A nanobody against a bacterial YwbE family protein

The target is a bacterial YwbE family protein, or possibly one domain of it. The site lies mainly on its beta strands and a neighbouring loop.

Target sequence: MDGRKRSDIKPGARVQVVQKQDQRSGKLTEGVVERILTNSATHPHGIKVRLVGGVVGRVKAIIS

Starting nanobody (VHH) sequence: EVQLVESGGGLVQPGGSLRLSCAASGFTFSSNIMSWVRQAPGKGLEWIGRIEKDGSTAYNPSLKSLVTISRDNSKNTLYLQMNSLRAEDTATYYCATVLPTSPEYSREYWGQGTTVTVSS

Computed backbone of the complex, before any changes:
């Protein structure tokens, strides 16, 4: 799943995100969702989350 | 091999203080951001805060009055000082870092955790 739909993402899910500084390169950071930050049901660039370790980014892939 | 080993947990009375340690190996500790997270029984994971390589910190706003993160790069050790502990601070505490696995990917690593119980 591509992470543009908030309902597809739950706290505790393993995801790959793109951080703001990585938007040009597309570098992915993998981690576990601590908190969903986007309030809307969808977002064209991906739902914004905070990972357990504090990384903030937009979800590009849901691993599990 | 990347290893993060937390220690210093135990039983502490309400209002008490405790310092946790995280021993790091298998990567260049001084060059990486380090974080603390916790998980209370039956609850989700909660980010506590991070410390940058230059020593600057950022904290979860709900916890910032209770915690101080520090690091000792000469010992490859991360610390979490906790004060005025409450029963709701009972949790397993983990340290974490993000390391590249390839030019295109990074991954979060975290340890086995150390358990803190706040009880009279």
């Amino acid at each position: 799943m591509d992470g543009r739909k908030r309902s597809d993402i739950k706290p505790g899910a393993r995801v790959q995100v793109v951080q703001k500084q990585d938007q040009r390169s597309g570098k992915l950071t993998e981690g576990v969702v601590e908190r969903i930050l986007t309030n809307s049901a969808t977002h064209p660039h991906g739902i914004k989350v905070r990972l357990v370790g504090g990384v903030v980014g937009r979800v590009k892939a849901i691993i599990s | 091999e990347v290893q993060l080993v937390e220690s210093g947990g135990g039983l502490v009375q309400p209002g008490g203080s405790l310092r946790l340690s995280c021993a790091a190996s298998g990567f260049t500790f001084s060059s990486n951001i380090m974080s603390w997270v916790r998980q209370a029984p039956g609850k989700g994971l909660e980010w506590i805060g991070r410390i940058e390589k230059d020593g600057s910190t950022a904290y979860n706003p709900s916890l910032k009055s209770l915690v101080t993160i520090s690091r000792d790069n000469s010992k490859n050790t991360l610390y979490l000082q906790m004060n005025s502990l409450r029963a709701e601070d009972t949790a397993t505490y983990y340290c974490a870092t993000v390391l590249p696995t390839s030019p295109e990917y990074s991954r979060e690593y975290w340890g086995q955790g150390t358990t803190v119980t706040v009880s009279s």

Residues are numbered sequentially along each chain, not by an antibody scheme. At the start, the binder's CDR3 loop pairs backbone to backbone with target Leu28 and Glu30, while its framework residues Val37 and Leu45 cover target Val52. All structures and binding effects described here are computed, and none has been measured. Each design is made from, and compared with, the incumbent, meaning the best design so far.

Design 1. E104S+E108Q is less likely to bind, by the model. In the incumbent, binder Glu104 bonds to target Leu28 through the backbone, while binder Glu108 pairs with target Glu30 and reaches the backbone of target Gly53. The substitutions remove two negative charges, but the new complex is too uncertain to show which matters.

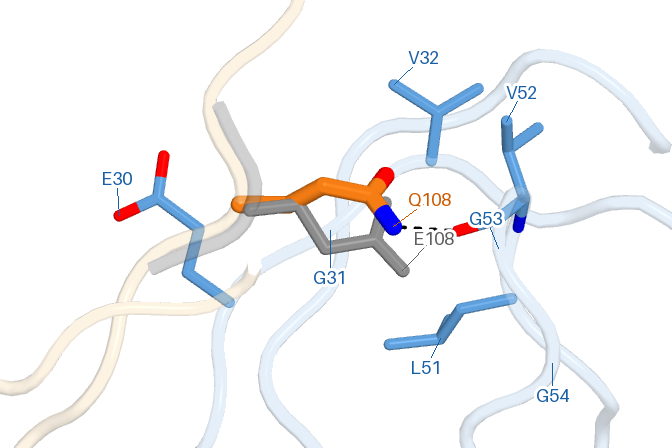
E108Q near target Glu30, Gly31 and Gly53, with the old side chain gray, the new one orange and target residues blue. Throughout, dashed lines are the polar contacts of just the one model drawn; the text counts only contacts that most of the models share.

Design 2. With P103G+S106Q+E108K, predicted binding is far less likely. Binder Ser106 pairs with the backbone of target Leu28 and Glu30 and hydrogen-bonds to target Lys27. A longer side chain there, a reversed charge nearby or a more flexible loop could each disturb this pairing, though no reliable structure emerges.

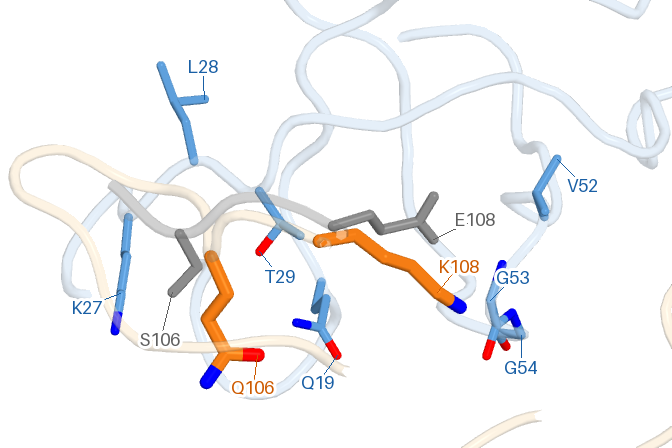
E108K and S106Q, overlaid on the earlier pose, near target Lys27, Thr29 and Gly53.

Design 3. The model finds S106D+R107L far less likely to bind. Aspartate brings charge to where binder Ser106 rests against target Thr29, and leucine removes a positive charge that grazed target Glu30. Both may suit this acidic neighbour poorly, but the new contacts are unresolved.

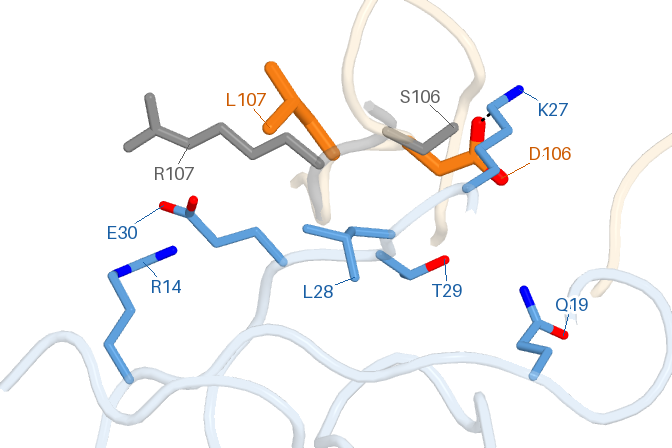
S106D and R107L beside target Lys27, Thr29 and Glu30.

Design 4. S35Y+S106W makes binding far less likely in the model, with no settled placement. Binder Ser35 hydrogen-bonds to the backbone of target Gly53, and binder Ser106 lies along the target strand. Large aromatic rings plausibly crowd these close approaches.

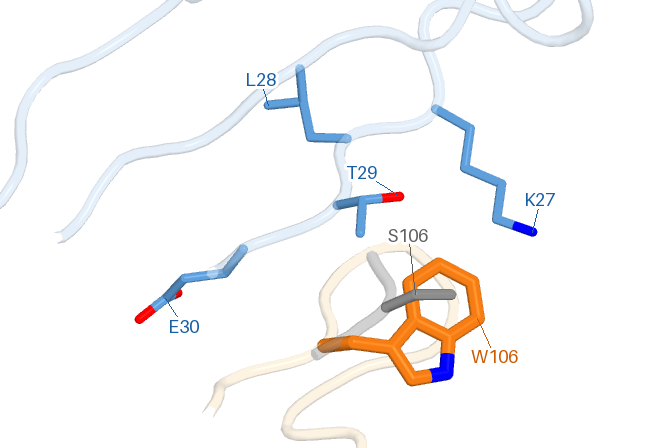
S106W beside target Lys27 through Glu30.

Design 5. Y105F+E108S is predicted to be far less likely to bind. Phenylalanine keeps the ring of binder Tyr105, which leans on target Leu28, whereas serine is probably too short to reach target Gly53. Lost reach is a reasonable guess, without a dependable structure to check.

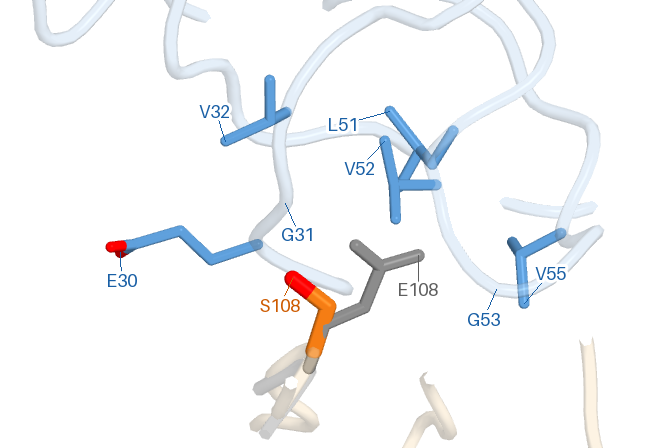
E108S near target Gly31, Leu51 and Gly53.

Design 6. For P103A+Y105W+S106D, modelled binding is far less likely. The binder loses a rigid proline near target Lys27 and gains bulk by target Leu28 and charge by target Thr29. Its placement becomes uncertain, and the effects cannot be separated.

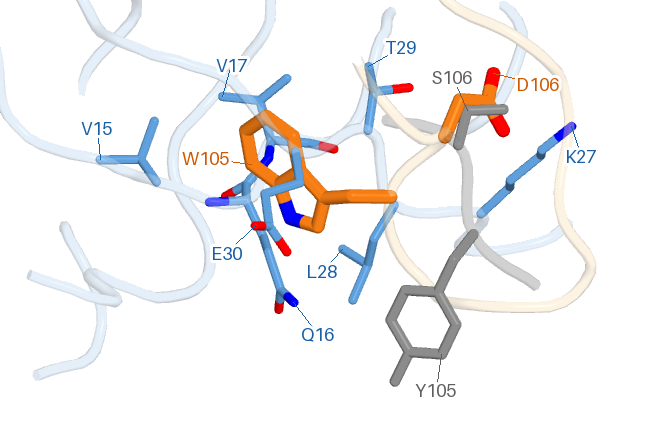
S106D and Y105W, overlaid on the earlier pose, near target Gln16, Lys27 and Leu28.

Design 7. I33T+P103S+E108S is far less likely to bind, by the model, and yields no trustworthy complex. Binder Ile33 and Pro103 had little or no target contact. Suspicion therefore falls on shortening binder Glu108, which lay against target Gly31 and Leu51.

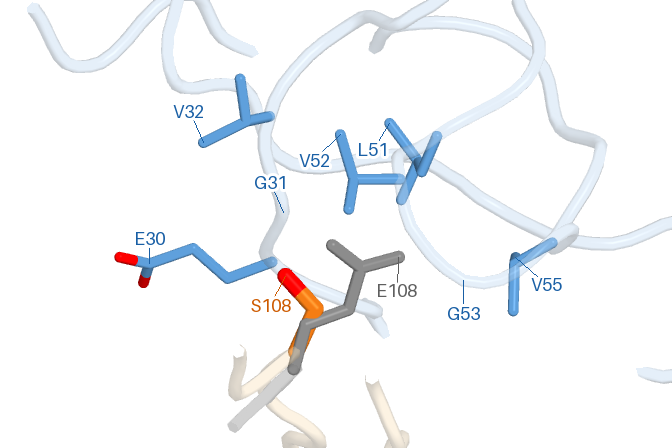
E108S among target Glu30, Gly31 and Leu51.

Design 8. The model rates Y105W+E108P far less likely to bind. Proline lacks a backbone amide hydrogen and restricts the chain, so it could spoil the pairing with target Glu30. Tryptophan may also fit poorly by target Leu28, but the geometry is unresolved.

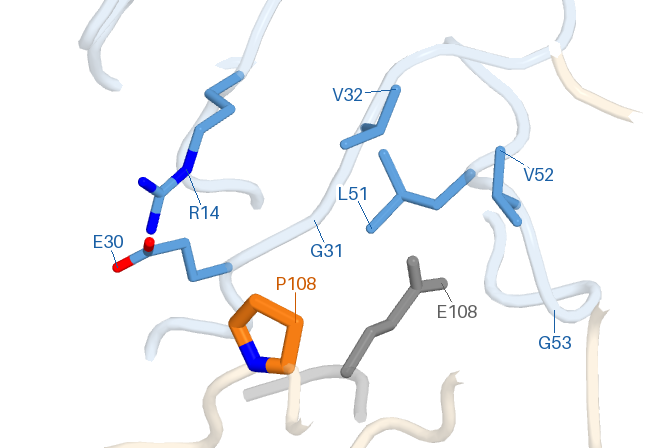
E108P near target Arg14, Glu30 and Gly53.

Design 9. P103D+S106G+E108R leaves the nanobody far less likely to bind in the prediction, with no clear docking position. Both binder residues that paired with target Glu30 change. Glycine may loosen the strand, and arginine may be too long for the space beside target Gly53.

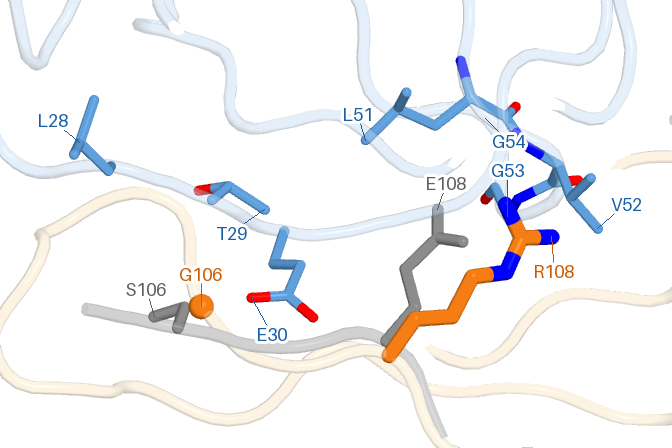
E108R and S106G, overlaid on the earlier pose, near target Leu28, Glu30 and Gly53.

Design 10. T101G+E108I is less likely to bind, according to the model. Binder Thr101 has no lasting target contact, but isoleucine cannot replace a side-chain hydrogen bond to the backbone of target Gly53. That explanation is tentative because the new interface is poorly defined.

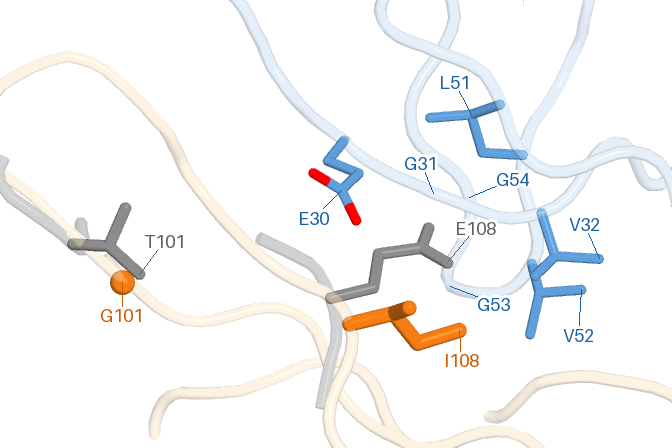
E108I and T101G, with target Gly31, Val52 and Gly53.

Design 11. With P100L+S106G, computed binding is far less likely. Binder Pro100 only brushes target Lys27, while binder Ser106 hydrogen-bonds to it. Losing proline and gaining glycine may leave CDR3 too mobile to pair well, although no firm arrangement is available to inspect.

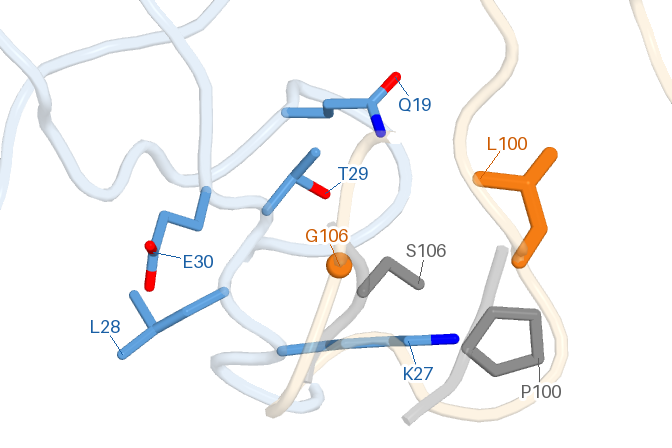
S106G and P100L, overlaid on the earlier pose, near target Lys27 and Thr29.

Design 12. P103W+E108I is modelled as less likely to bind, so the starting nanobody remains the incumbent. Tryptophan adds bulk near target Lys27, and isoleucine again removes a polar group facing the target loop. Neither can be placed reliably.

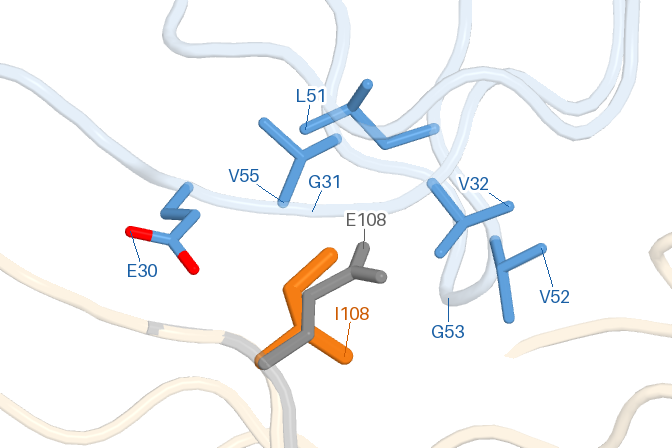
E108I near target Leu51, Val52 and Gly53.

Design 13. R50K+E104K is about as likely to bind as the incumbent, by the model, and is not kept. Binder position 50 loses a marginal contact with target Gly54. Binder Lys104 retains the backbone bond to target Leu28, suggesting that this position does not need a negative charge.

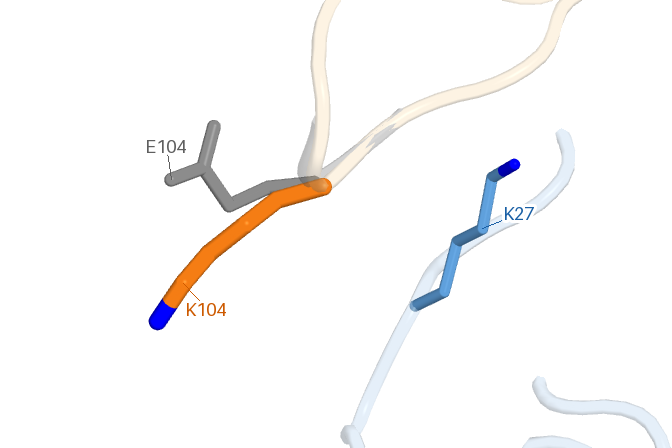
E104K beside target Lys27.

Design 14. S56T+E104L is more likely to bind, by the model, and becomes the incumbent. Binder position 56, in CDR2, has no steady contact before or after, and binder Leu104 keeps the backbone bond to target Leu28. Next door, binder Tyr105 gains hydrogen bonds to target Gln16 and Glu30. Leucine may help the loop settle, although neither substitution is tested alone.

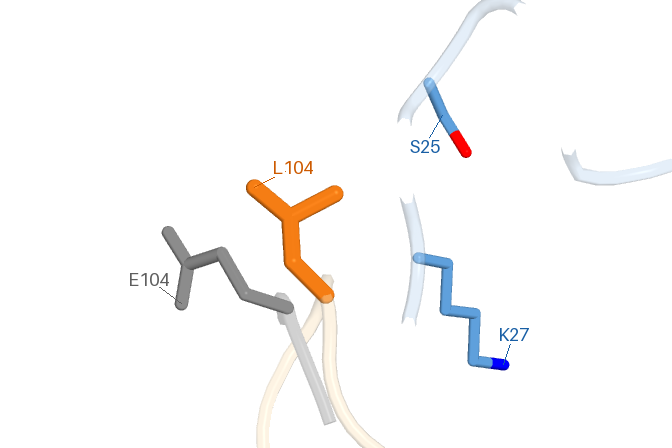
E104L beside target Ser25 and Lys27.

Design 15. The model finds S35D+V98I+E108Q far more likely to bind, and all three are carried forward. Binder Asp35 gives up the hydrogen bond to target Gly53, and binder position 98 shifts from target Val55 to Thr29. Binder Gln108 keeps bonds to the backbone of target Glu30, Val32 and Val52, loses that to target Gly53, and adds one from its own backbone to target Arg14. Elsewhere, binder Arg107 forms a salt bridge with target Glu30, while binder Trp47 leaves target Glu34 and Arg50. Glutamine can donate hydrogen bonds to backbone carbonyls, as charged glutamate cannot. Yet E108Q also appears in design 1, so any benefit seems to depend on its companions.

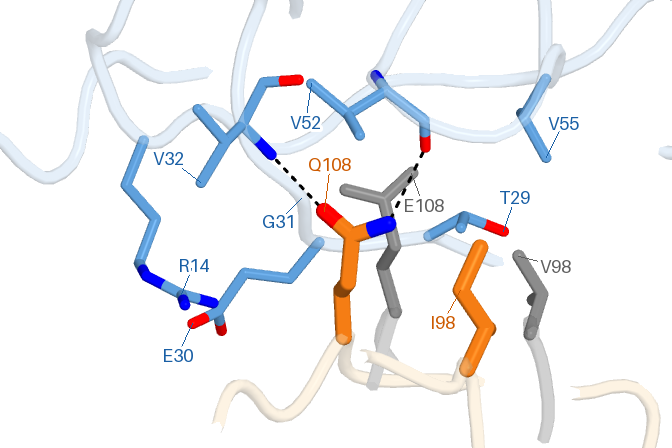
E108Q and V98I near target Arg14, Thr29, Val32 and Val52.

Design 16. D35Q+R107S makes predicted binding far less likely. Binder Asp35 hardly meets target Gly53, whereas binder Arg107 forms the salt bridge with target Glu30. Serine cannot supply that charge, which is the likelier cause, though the new complex is unresolved.

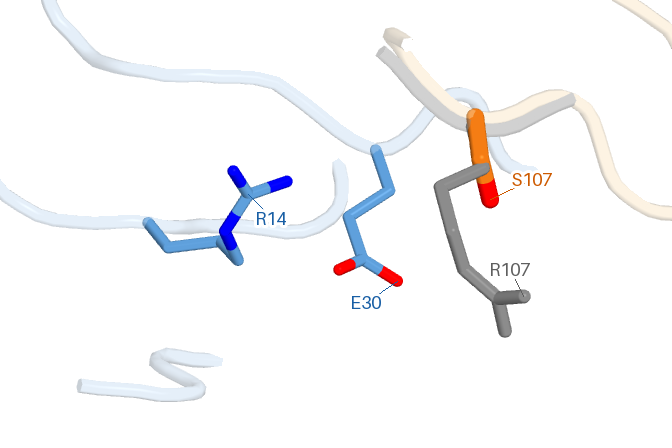
R107S near target Arg14 and Glu30.

Design 17. P103R+Y105R is less likely to bind, by the model. Binder position 103 still only skims target Lys27. Binder Arg105 stays against target Leu28 but loses tyrosine's packing and hydrogen bonds with target Gln16 and Glu30, suggesting that a hydroxyl-bearing ring suits this surface better.

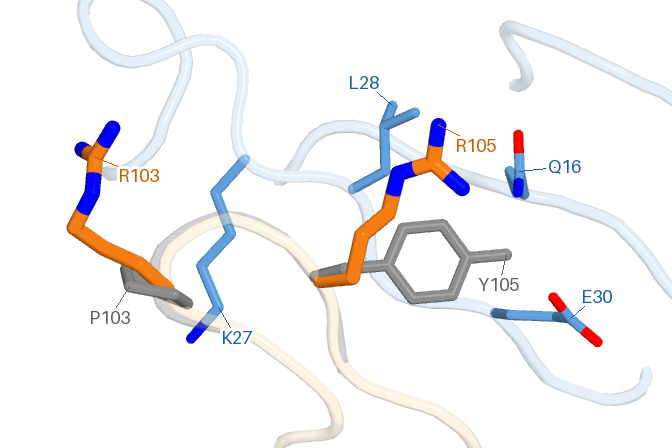
Y105R and P103R near target Gln16, Lys27, Leu28 and Glu30.

Design 18. With I33T+L99V, modelled binding is more likely, and this design becomes the incumbent. Neither binder position, in CDR1 and CDR3 respectively, touches the target steadily before or after, and binder Ser106 loses its packing against target Thr29. The contacts do not explain the gain.

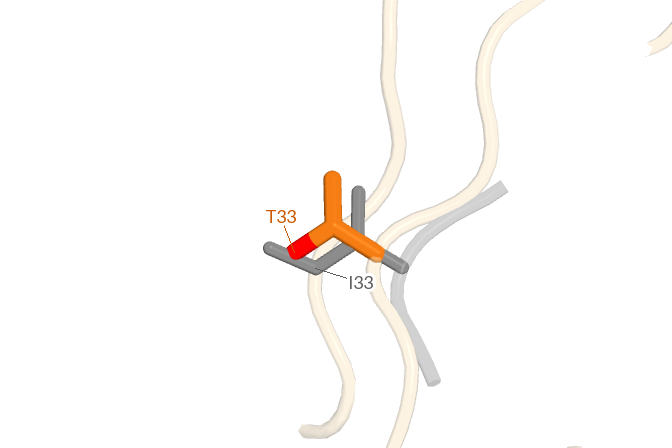
I33T, with no target residue close enough to draw.

Design 19. Y105G+R107K is far less likely to bind, by the model. Binder Gly105 loses tyrosine's hold on target Gln16 and Glu30 and scarcely reaches target Leu28. Binder Lys107 still touches target Glu30 but lacks the salt bridge and sits near the like charge of target Arg14. Binder Leu104 also loses its packing against target Lys27. Both substitutions plausibly contribute.

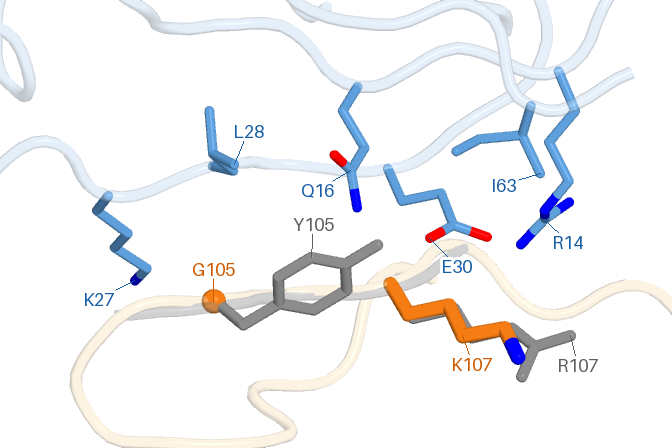
Y105G and R107K near target Arg14, Gln16, Leu28 and Glu30.

The best overall is design 18, which carries I33T+S35D+S56T+V98I+L99V+E104L+E108Q and is predicted to be far more likely to bind than the start.

Final sequence: EVQLVESGGGLVQPGGSLRLSCAASGFTFSSNTMDWVRQAPGKGLEWIGRIEKDGTTAYNPSLKSLVTISRDNSKNTLYLQMNSLRAEDTATYYCATIVPTSPLYSRQYWGQGTTVTVSS

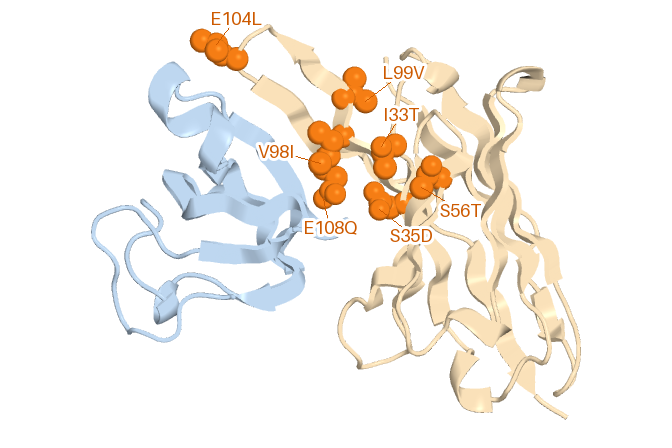
The final complex, with the target pale blue, the binder pale orange and side chains that differ from the start as orange spheres.

The predictions favor a binder whose CDR3 positions 104 to 108 pair with the backbone of target Leu28 and Glu30. Binder position 104 tolerates a change of charge, and leucine there can rest against target Lys27. The preferred side chains are tyrosine at 105 for target Gln16, Leu28 and Glu30, a small serine at 106, and arginine at 107 for the salt bridge. At 108, in the company of binder Asp35 and Ile98, glutamine links the backbone of target Val32 and Val52. Hydrophobic residues support this strand: binder Ile98 meets target Thr29, binder Val37 and Trp110 cover target Val52, and the tryptophan also covers target Val32.

The predictions disfavor designs that replace binder Ser106 or Arg107, remove the ring at 105, or put a short, hydrophobic or positive residue, or proline, at 108. Every design changes several residues at once, so these preferences are inferred from combinations.